# Substitutions in a minibinder against a conserved Sulfolobaceae protein

The target is a conserved protein from Sulfolobaceae.

Target sequence: MSLIDIMWKLVNYSIPLANDDFETYLTKDGTITEEGLNLWKDAIKAIREAYSKIDKGDKQSSFKLLSQALEKLNSIKSNKPLPPDAKVRFEEVKNNVSKAIELLKS

Starting minibinder: MSEFERRAEELVRLLEEAVANPDDAELARRLKREYKEFARDISGEQFDEVPRPRRPAFEAIQEIILRA

The two are predicted to dock like this:
Amino acid sequence: MSLIDIMWKLVNYSIPLANDDFETYLTKDGTITEEGLNLWKDAIKAIREAYSKIDKGDKQSSFKLLSQALEKLNSIKSNKPLPPDAKVRFEEVKNNVSKAIELLKS
Amino acid sequence: MSEFERRAEELVRLLEEAVANPDDAELARRLKREYKEFARDISGEQFDEVPRPRRPAFEAIQEIILRA
Repeated sequence: MSLIDIMWKLVNYSIPLANDDFETYLTKDGTITEEGLNLWKDAIKAIREAYSKIDKGDKQSSFKLLSQALEKLNSIKSNKPLPPDAKVRFEEVKNNVSKAIELLKS
Repeated sequence: MSEFERRAEELVRLLEEAVANPDDAELARRLKREYKEFARDISGEQFDEVPRPRRPAFEAIQEIILRA
């Protein structure tokens, strides 16, 4: 998949699915802390901004934004194991961010 | 026409309604709910097959959902 294809899928599929988990039950039942939710929100905002920068050809800004987003995503701690489906959706977001970062390096 | 295409067309129609009525918060909430159900019902592989001409519509849906 190309960089733009990965970013489009992130913004329009991967993130919305995982975000539903965060908004409906992960923080409400205490699995993710308020700090974790804020890290998630900051990360997805950065990913969306990176998509806009890629669309404008600004690869340097997008690389920085995606790197910051991945750092935030990796910093999210859980008090108990994520439900299996939520874990898959969350890991898909992280994996696609990582793939986009690697494509920006090449 | 596939079920995937039918559901995507329904989302586009709802998007058009929401764009035409930007002050209608219920339309925006309905669009968010319908998109969530759509995304949960399809696989990532099916989503990869969204035709490129349809991509701007999906992006517009996200813009509205984030305001809701």

All structures and binding effects described here are computed predictions rather than measurements.

Round 1 makes I42V in a binder loop, where isoleucine rests against target Y13 and hydrogen-bonds to it through the backbone. The substitution is predicted to enhance affinity and becomes the current lead. Valine keeps the hydrogen bond but gives up the packing, while binder Y35 reaches target P16 and binder F58 reaches target N12. A smaller side chain may let the neighboring helices settle differently.

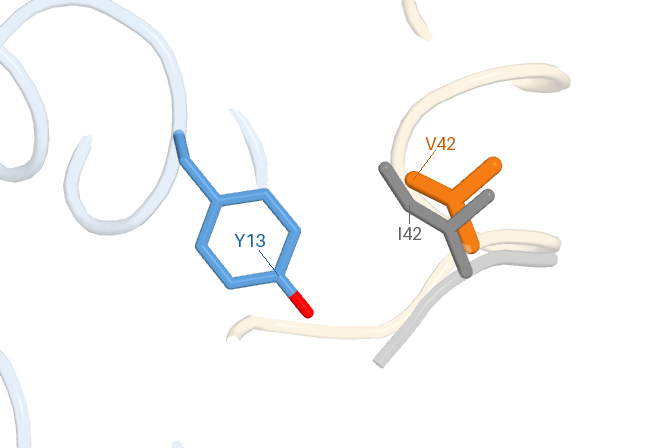
I42V beside target Y13, with the old side chain in gray, the new one in orange and target residues in blue. Dashes in these pictures mark polar contacts in a single prediction; the description keeps to bonds found in a majority of the models.

Round 2 tries V42L at the same position, whose backbone bonds to target Y13. The computed effect on binding is unfavorable, so valine stays. The bond survives, but the packing gained in round 1 disappears, suggesting that leucine, like isoleucine, is a little too large here.

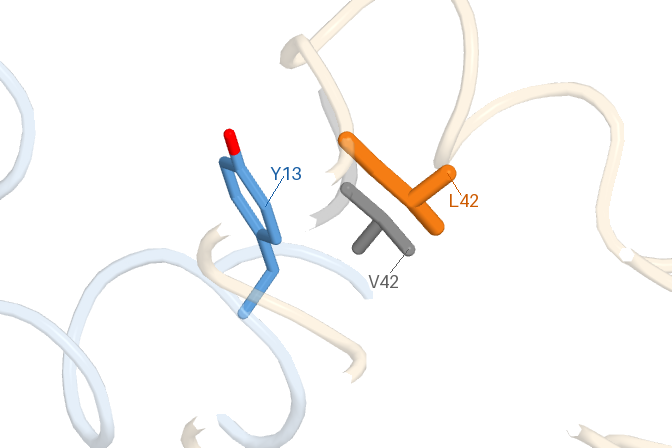
V42L beside target Y13.

Round 3 makes F47I in binder helix 3, replacing a ring that touches target W8, N12 and Y13. Predicted affinity is about level, and the current lead is unchanged. Isoleucine still meets W8 and Y13, so an aromatic ring appears dispensable.

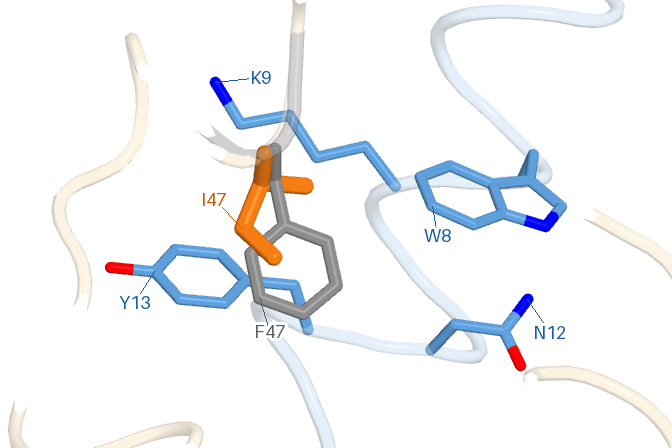
F47I among target W8, K9, N12 and Y13.

Round 4 pairs F47R, at that same patch, with E63R in helix 4, where glutamate forms a salt bridge with target R48. The variant is modelled as strongly affinity-lowering and is dropped. It cannot be placed reliably on the target. A charge between aromatic rings or repulsion from R48 could each be responsible.

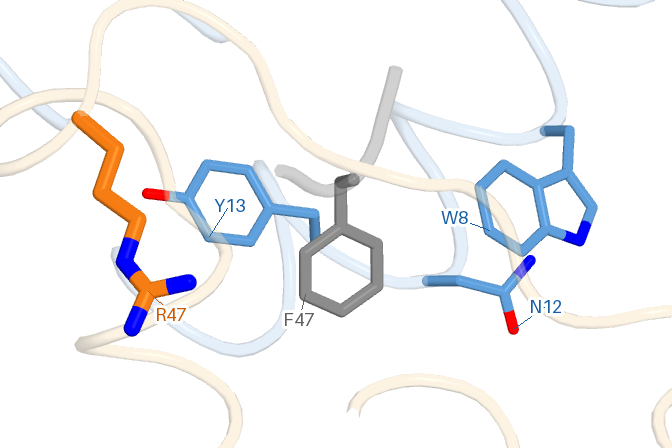
F47R laid onto the earlier design's pose, near target W8, N12 and Y13.

Round 5 tests Q62Y in helix 4, where glutamine lies against target N12. Predicted binding is greatly diminished, and glutamine stays. No dependable bound arrangement emerges, perhaps because the rigid ring does not fit where a flexible amide did.

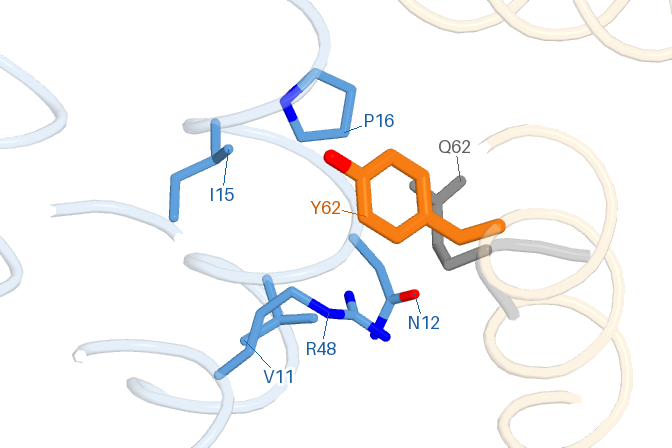
Q62Y near target V11, N12, P16 and R48.

Round 6 makes F58M in helix 4, replacing a ring that sits on target W8 and N12. Adding it to the current lead is expected to loosen its grip sharply, so it is discarded. The binding position becomes uncertain. Flexible methionine may be a poor stand-in for a flat surface against tryptophan.

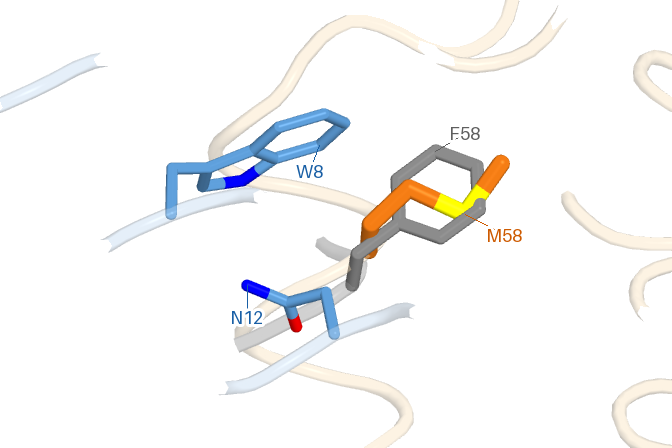
F58M beside target W8 and N12.

Round 7 tries A39F in helix 2, where alanine just grazes target Y13 and L17. The substitution greatly reduces predicted affinity and is not kept. The model finds no convincing complex, which suggests that alanine's light contact does not mean there is room for a ring.

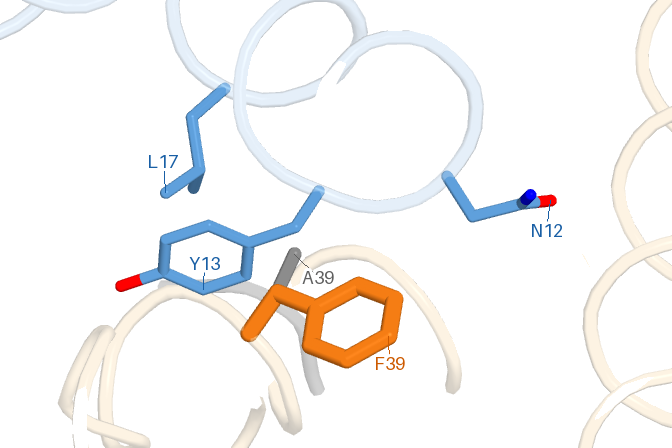
A39F near target N12, Y13 and L17.

Round 8 makes E59F in helix 4. Glutamate touches and hydrogen-bonds to target W8 and Y51, while its backbone bonds to target N12. The computed effect is strongly unfavorable, and the current lead stands. Phenylalanine contacts target V11 and Y51 and keeps the backbone bond, but that packing apparently cannot replace side-chain hydrogen bonding.

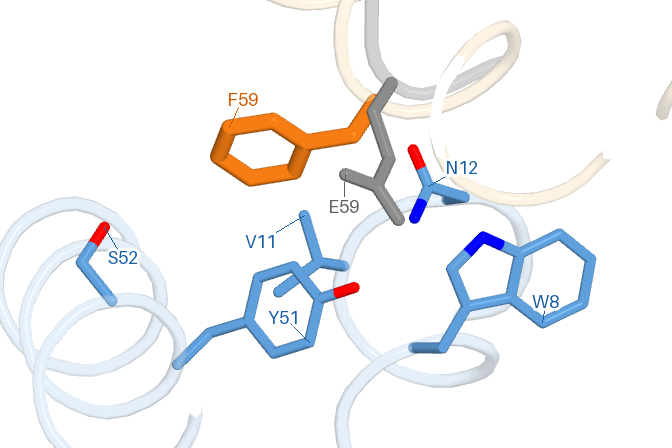
E59F among target W8, V11, N12 and Y51.

Round 9 combines S43Y, at a loop serine that brushes target Y13, with R52Y, at a helix 4 arginine salt-bridged to target D5. Predicted affinity falls steeply, and neither is retained. With no trustworthy placement, crowding at the loop and loss of the charge pair both remain plausible causes.

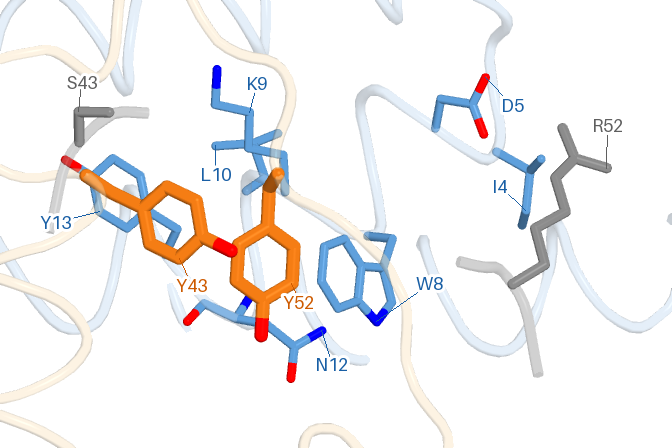
S43Y and R52Y laid onto the earlier design's pose, near target D5, W8, K9 and Y13.

Round 10 tests K36I in helix 2, where lysine lies against target D20 and forms a salt bridge with it. The variant is modelled as affinity-enhancing and becomes the current lead, carrying I42V along. Isoleucine touches both P16 and D20 on the target, and binder A39 settles onto target Y13. Nonpolar packing may be worth more here than a salt bridge that competes with water.

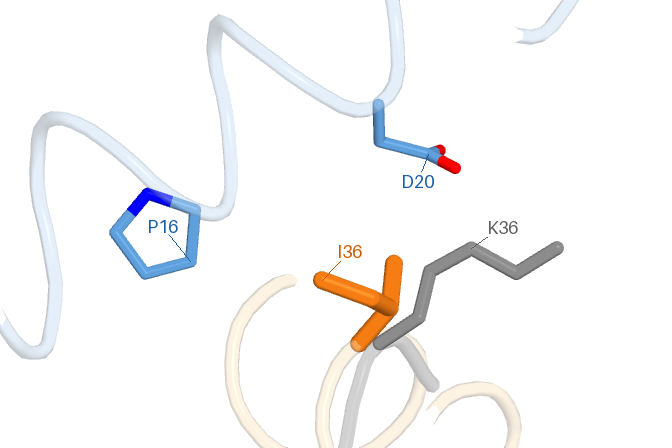
K36I beside target P16 and D20.

Round 11 pairs Y35Q with R52N. The helix 2 tyrosine hydrogen-bonds to the backbone of target N12 and leans on target P16, while the arginine pairs with target D5. Computed binding is much diminished, so both are dropped. The complex is no longer well defined. Either the missing ring or the missing charge could matter.

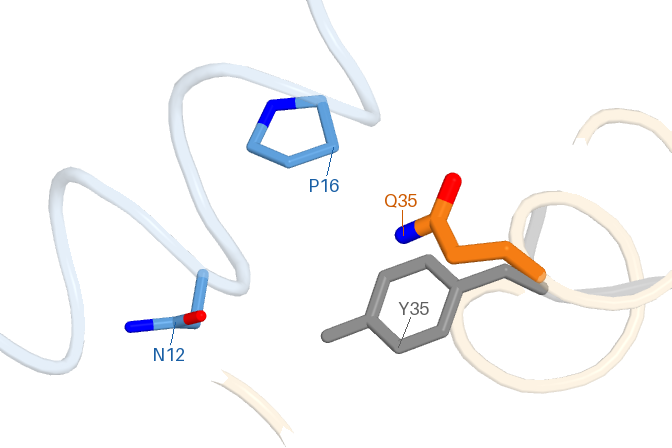
Y35Q laid onto the earlier design's pose, beside target N12 and P16.

Round 12 makes R55E and F58W in helix 4. Both original residues touch target W8, and the arginine also bridges to target D5. Together the substitutions are expected to loosen the grip severely, and they are rejected. The binder shifts, with E55 making no lasting contact and W58 touching target N12 instead of W8. Repulsion from D5 and the larger ring may both contribute.

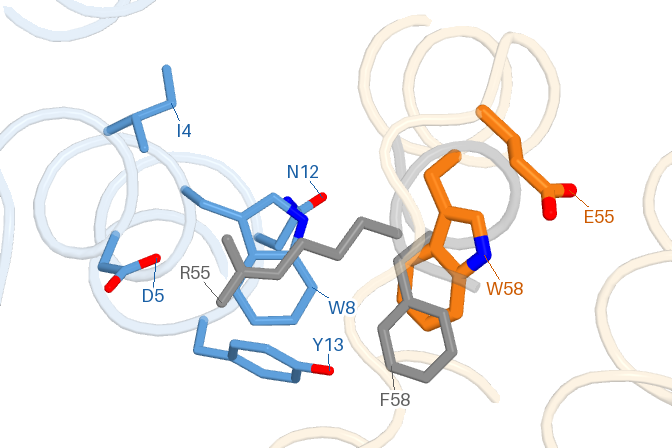
R55E and F58W near target D5, W8 and N12.

Round 13 tries A39P, at the alanine now nestled against target Y13 and L17. The substitution sharply reduces predicted affinity, and alanine stays. No reliable binding mode remains, probably because proline lacks the backbone hydrogen-bond donor that a helix needs.

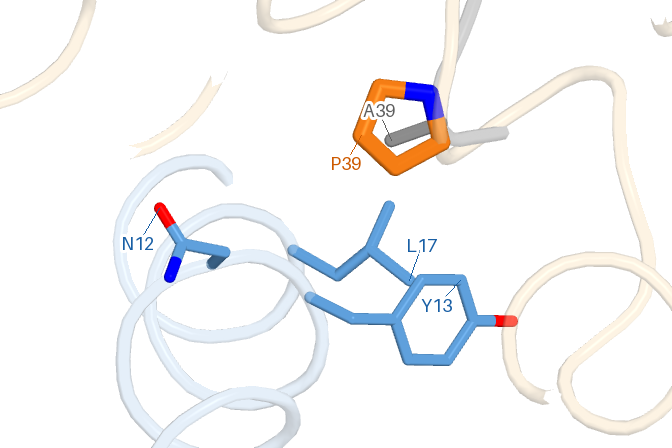
A39P near target N12, Y13 and L17.

Round 14 combines S43T with F47I. The loop serine skims target Y13, and the phenylalanine meets target W8, N12 and Y13. The computed effect is favorable, and both join the current lead. Threonine still only skims Y13, isoleucine holds W8 and Y13, and binder F58 regains target N12, though other contacts lapse, including the salt bridge from binder E63 to target R48. F47I was neutral on an earlier lead, which hints at a role for threonine or the combination, but the contacts do not clearly explain the gain.

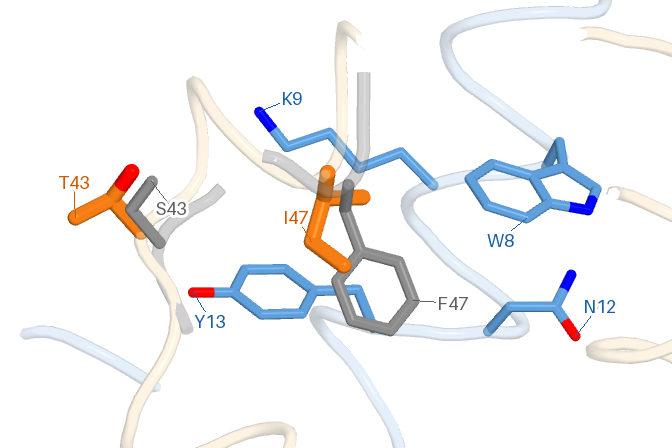
S43T and F47I near target W8, K9, N12 and Y13.

Round 15 makes R55I, at the arginine that pairs with target D5 and lies along target W8. Predicted affinity drops a long way, so arginine stays. Isoleucine still touches W8, but the salt bridge is gone, and binder E59 loses its hydrogen bonds to target W8 and N12. Packing alone seems insufficient at this position.

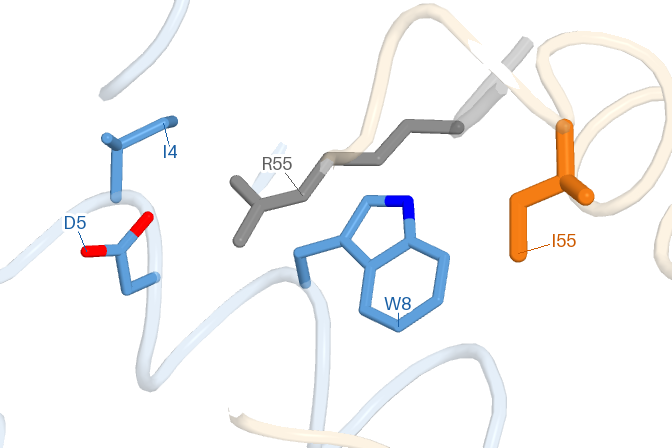
R55I beside target I4, D5 and W8.

Round 16 tests E59D, shortening the side chain that hydrogen-bonds to target W8 and Y51. The variant is modelled as affinity-enhancing and becomes the current lead. Aspartate bonds to target N12 and Y51 and rests against Y51, while binder Y35 gains packing with target N12 and P16. The shorter acid may allow a closer fit while keeping the polar bonding that phenylalanine lacked.

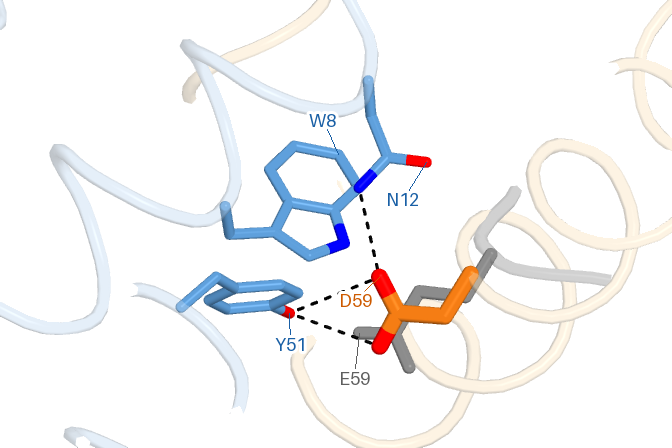
E59D among target W8, N12 and Y51.

Round 17 pairs Y35L with F58Y. The tyrosine bonds to the target's N12 backbone and touches N12 and P16, while the phenylalanine covers target W8 and N12. Predicted binding is diminished, and neither is kept. Y58 preserves its position's contacts, but L35 hardly reaches N12, and binder I36 and Q62 each lose packing. That points toward position 35, although the pair cannot establish it.

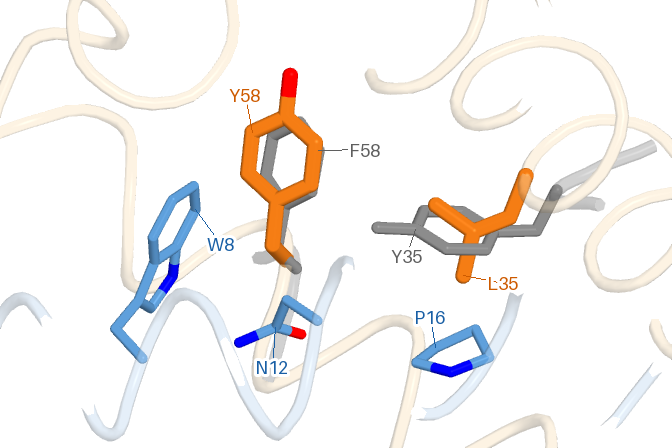
Y35L and F58Y near target W8, N12 and P16.

Round 18 makes Q62L, where glutamine now contacts target V11 and N12. Adding it to the current lead is expected to weaken its grip greatly, so glutamine stays. Leucine touches only N12, and binder Y35 loses its packing there. As with tyrosine, the likely problem is a poorer match than glutamine's slender, polar side chain.

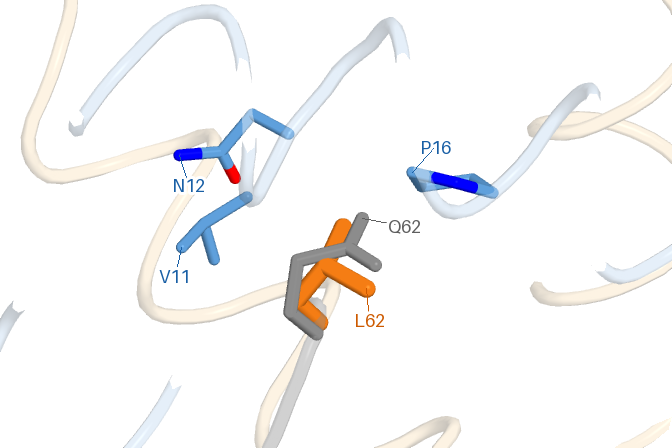
Q62L near target V11, N12 and P16.

The best design overall is the round 16 variant, carrying K36I, I42V, S43T, F47I and E59D. It is predicted to bind far better than the start, with a confidently modelled interface.

Final sequence: MSEFERRAEELVRLLEEAVANPDDAELARRLKREYIEFARDVTGEQIDEVPRPRRPAFDAIQEIILRA

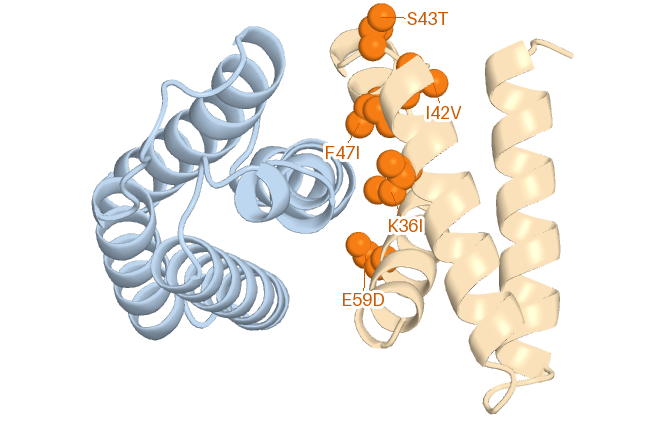
The final complex, with the target in pale blue, the binder in pale orange and side chains that differ from the start as orange spheres.

The predictions favor a binder that covers the target's W8, Y13, P16 and L17 with closely sized, largely nonpolar side chains. On the binder, that means phenylalanine at 58, isoleucine or phenylalanine at 47, isoleucine at 36 and a small alanine at 39. Valine suits loop position 42, whose backbone bonds to target Y13, and threonine at 43 does well alongside I47.

Around target N12 and Y51, they favor polar partners: binder Y35, D59 and Q62. Complementary charges flank these, with binder R52 and R55 facing target D5, binder D48 facing target K9, and binder R40 facing target D20 and D21, though of these only R55 is tested alone. The changes predicted to cost the most binding on their own are a ring or proline at 39, methionine at 58, a hydrophobic replacement at 55 or 59, and tyrosine or leucine at 62.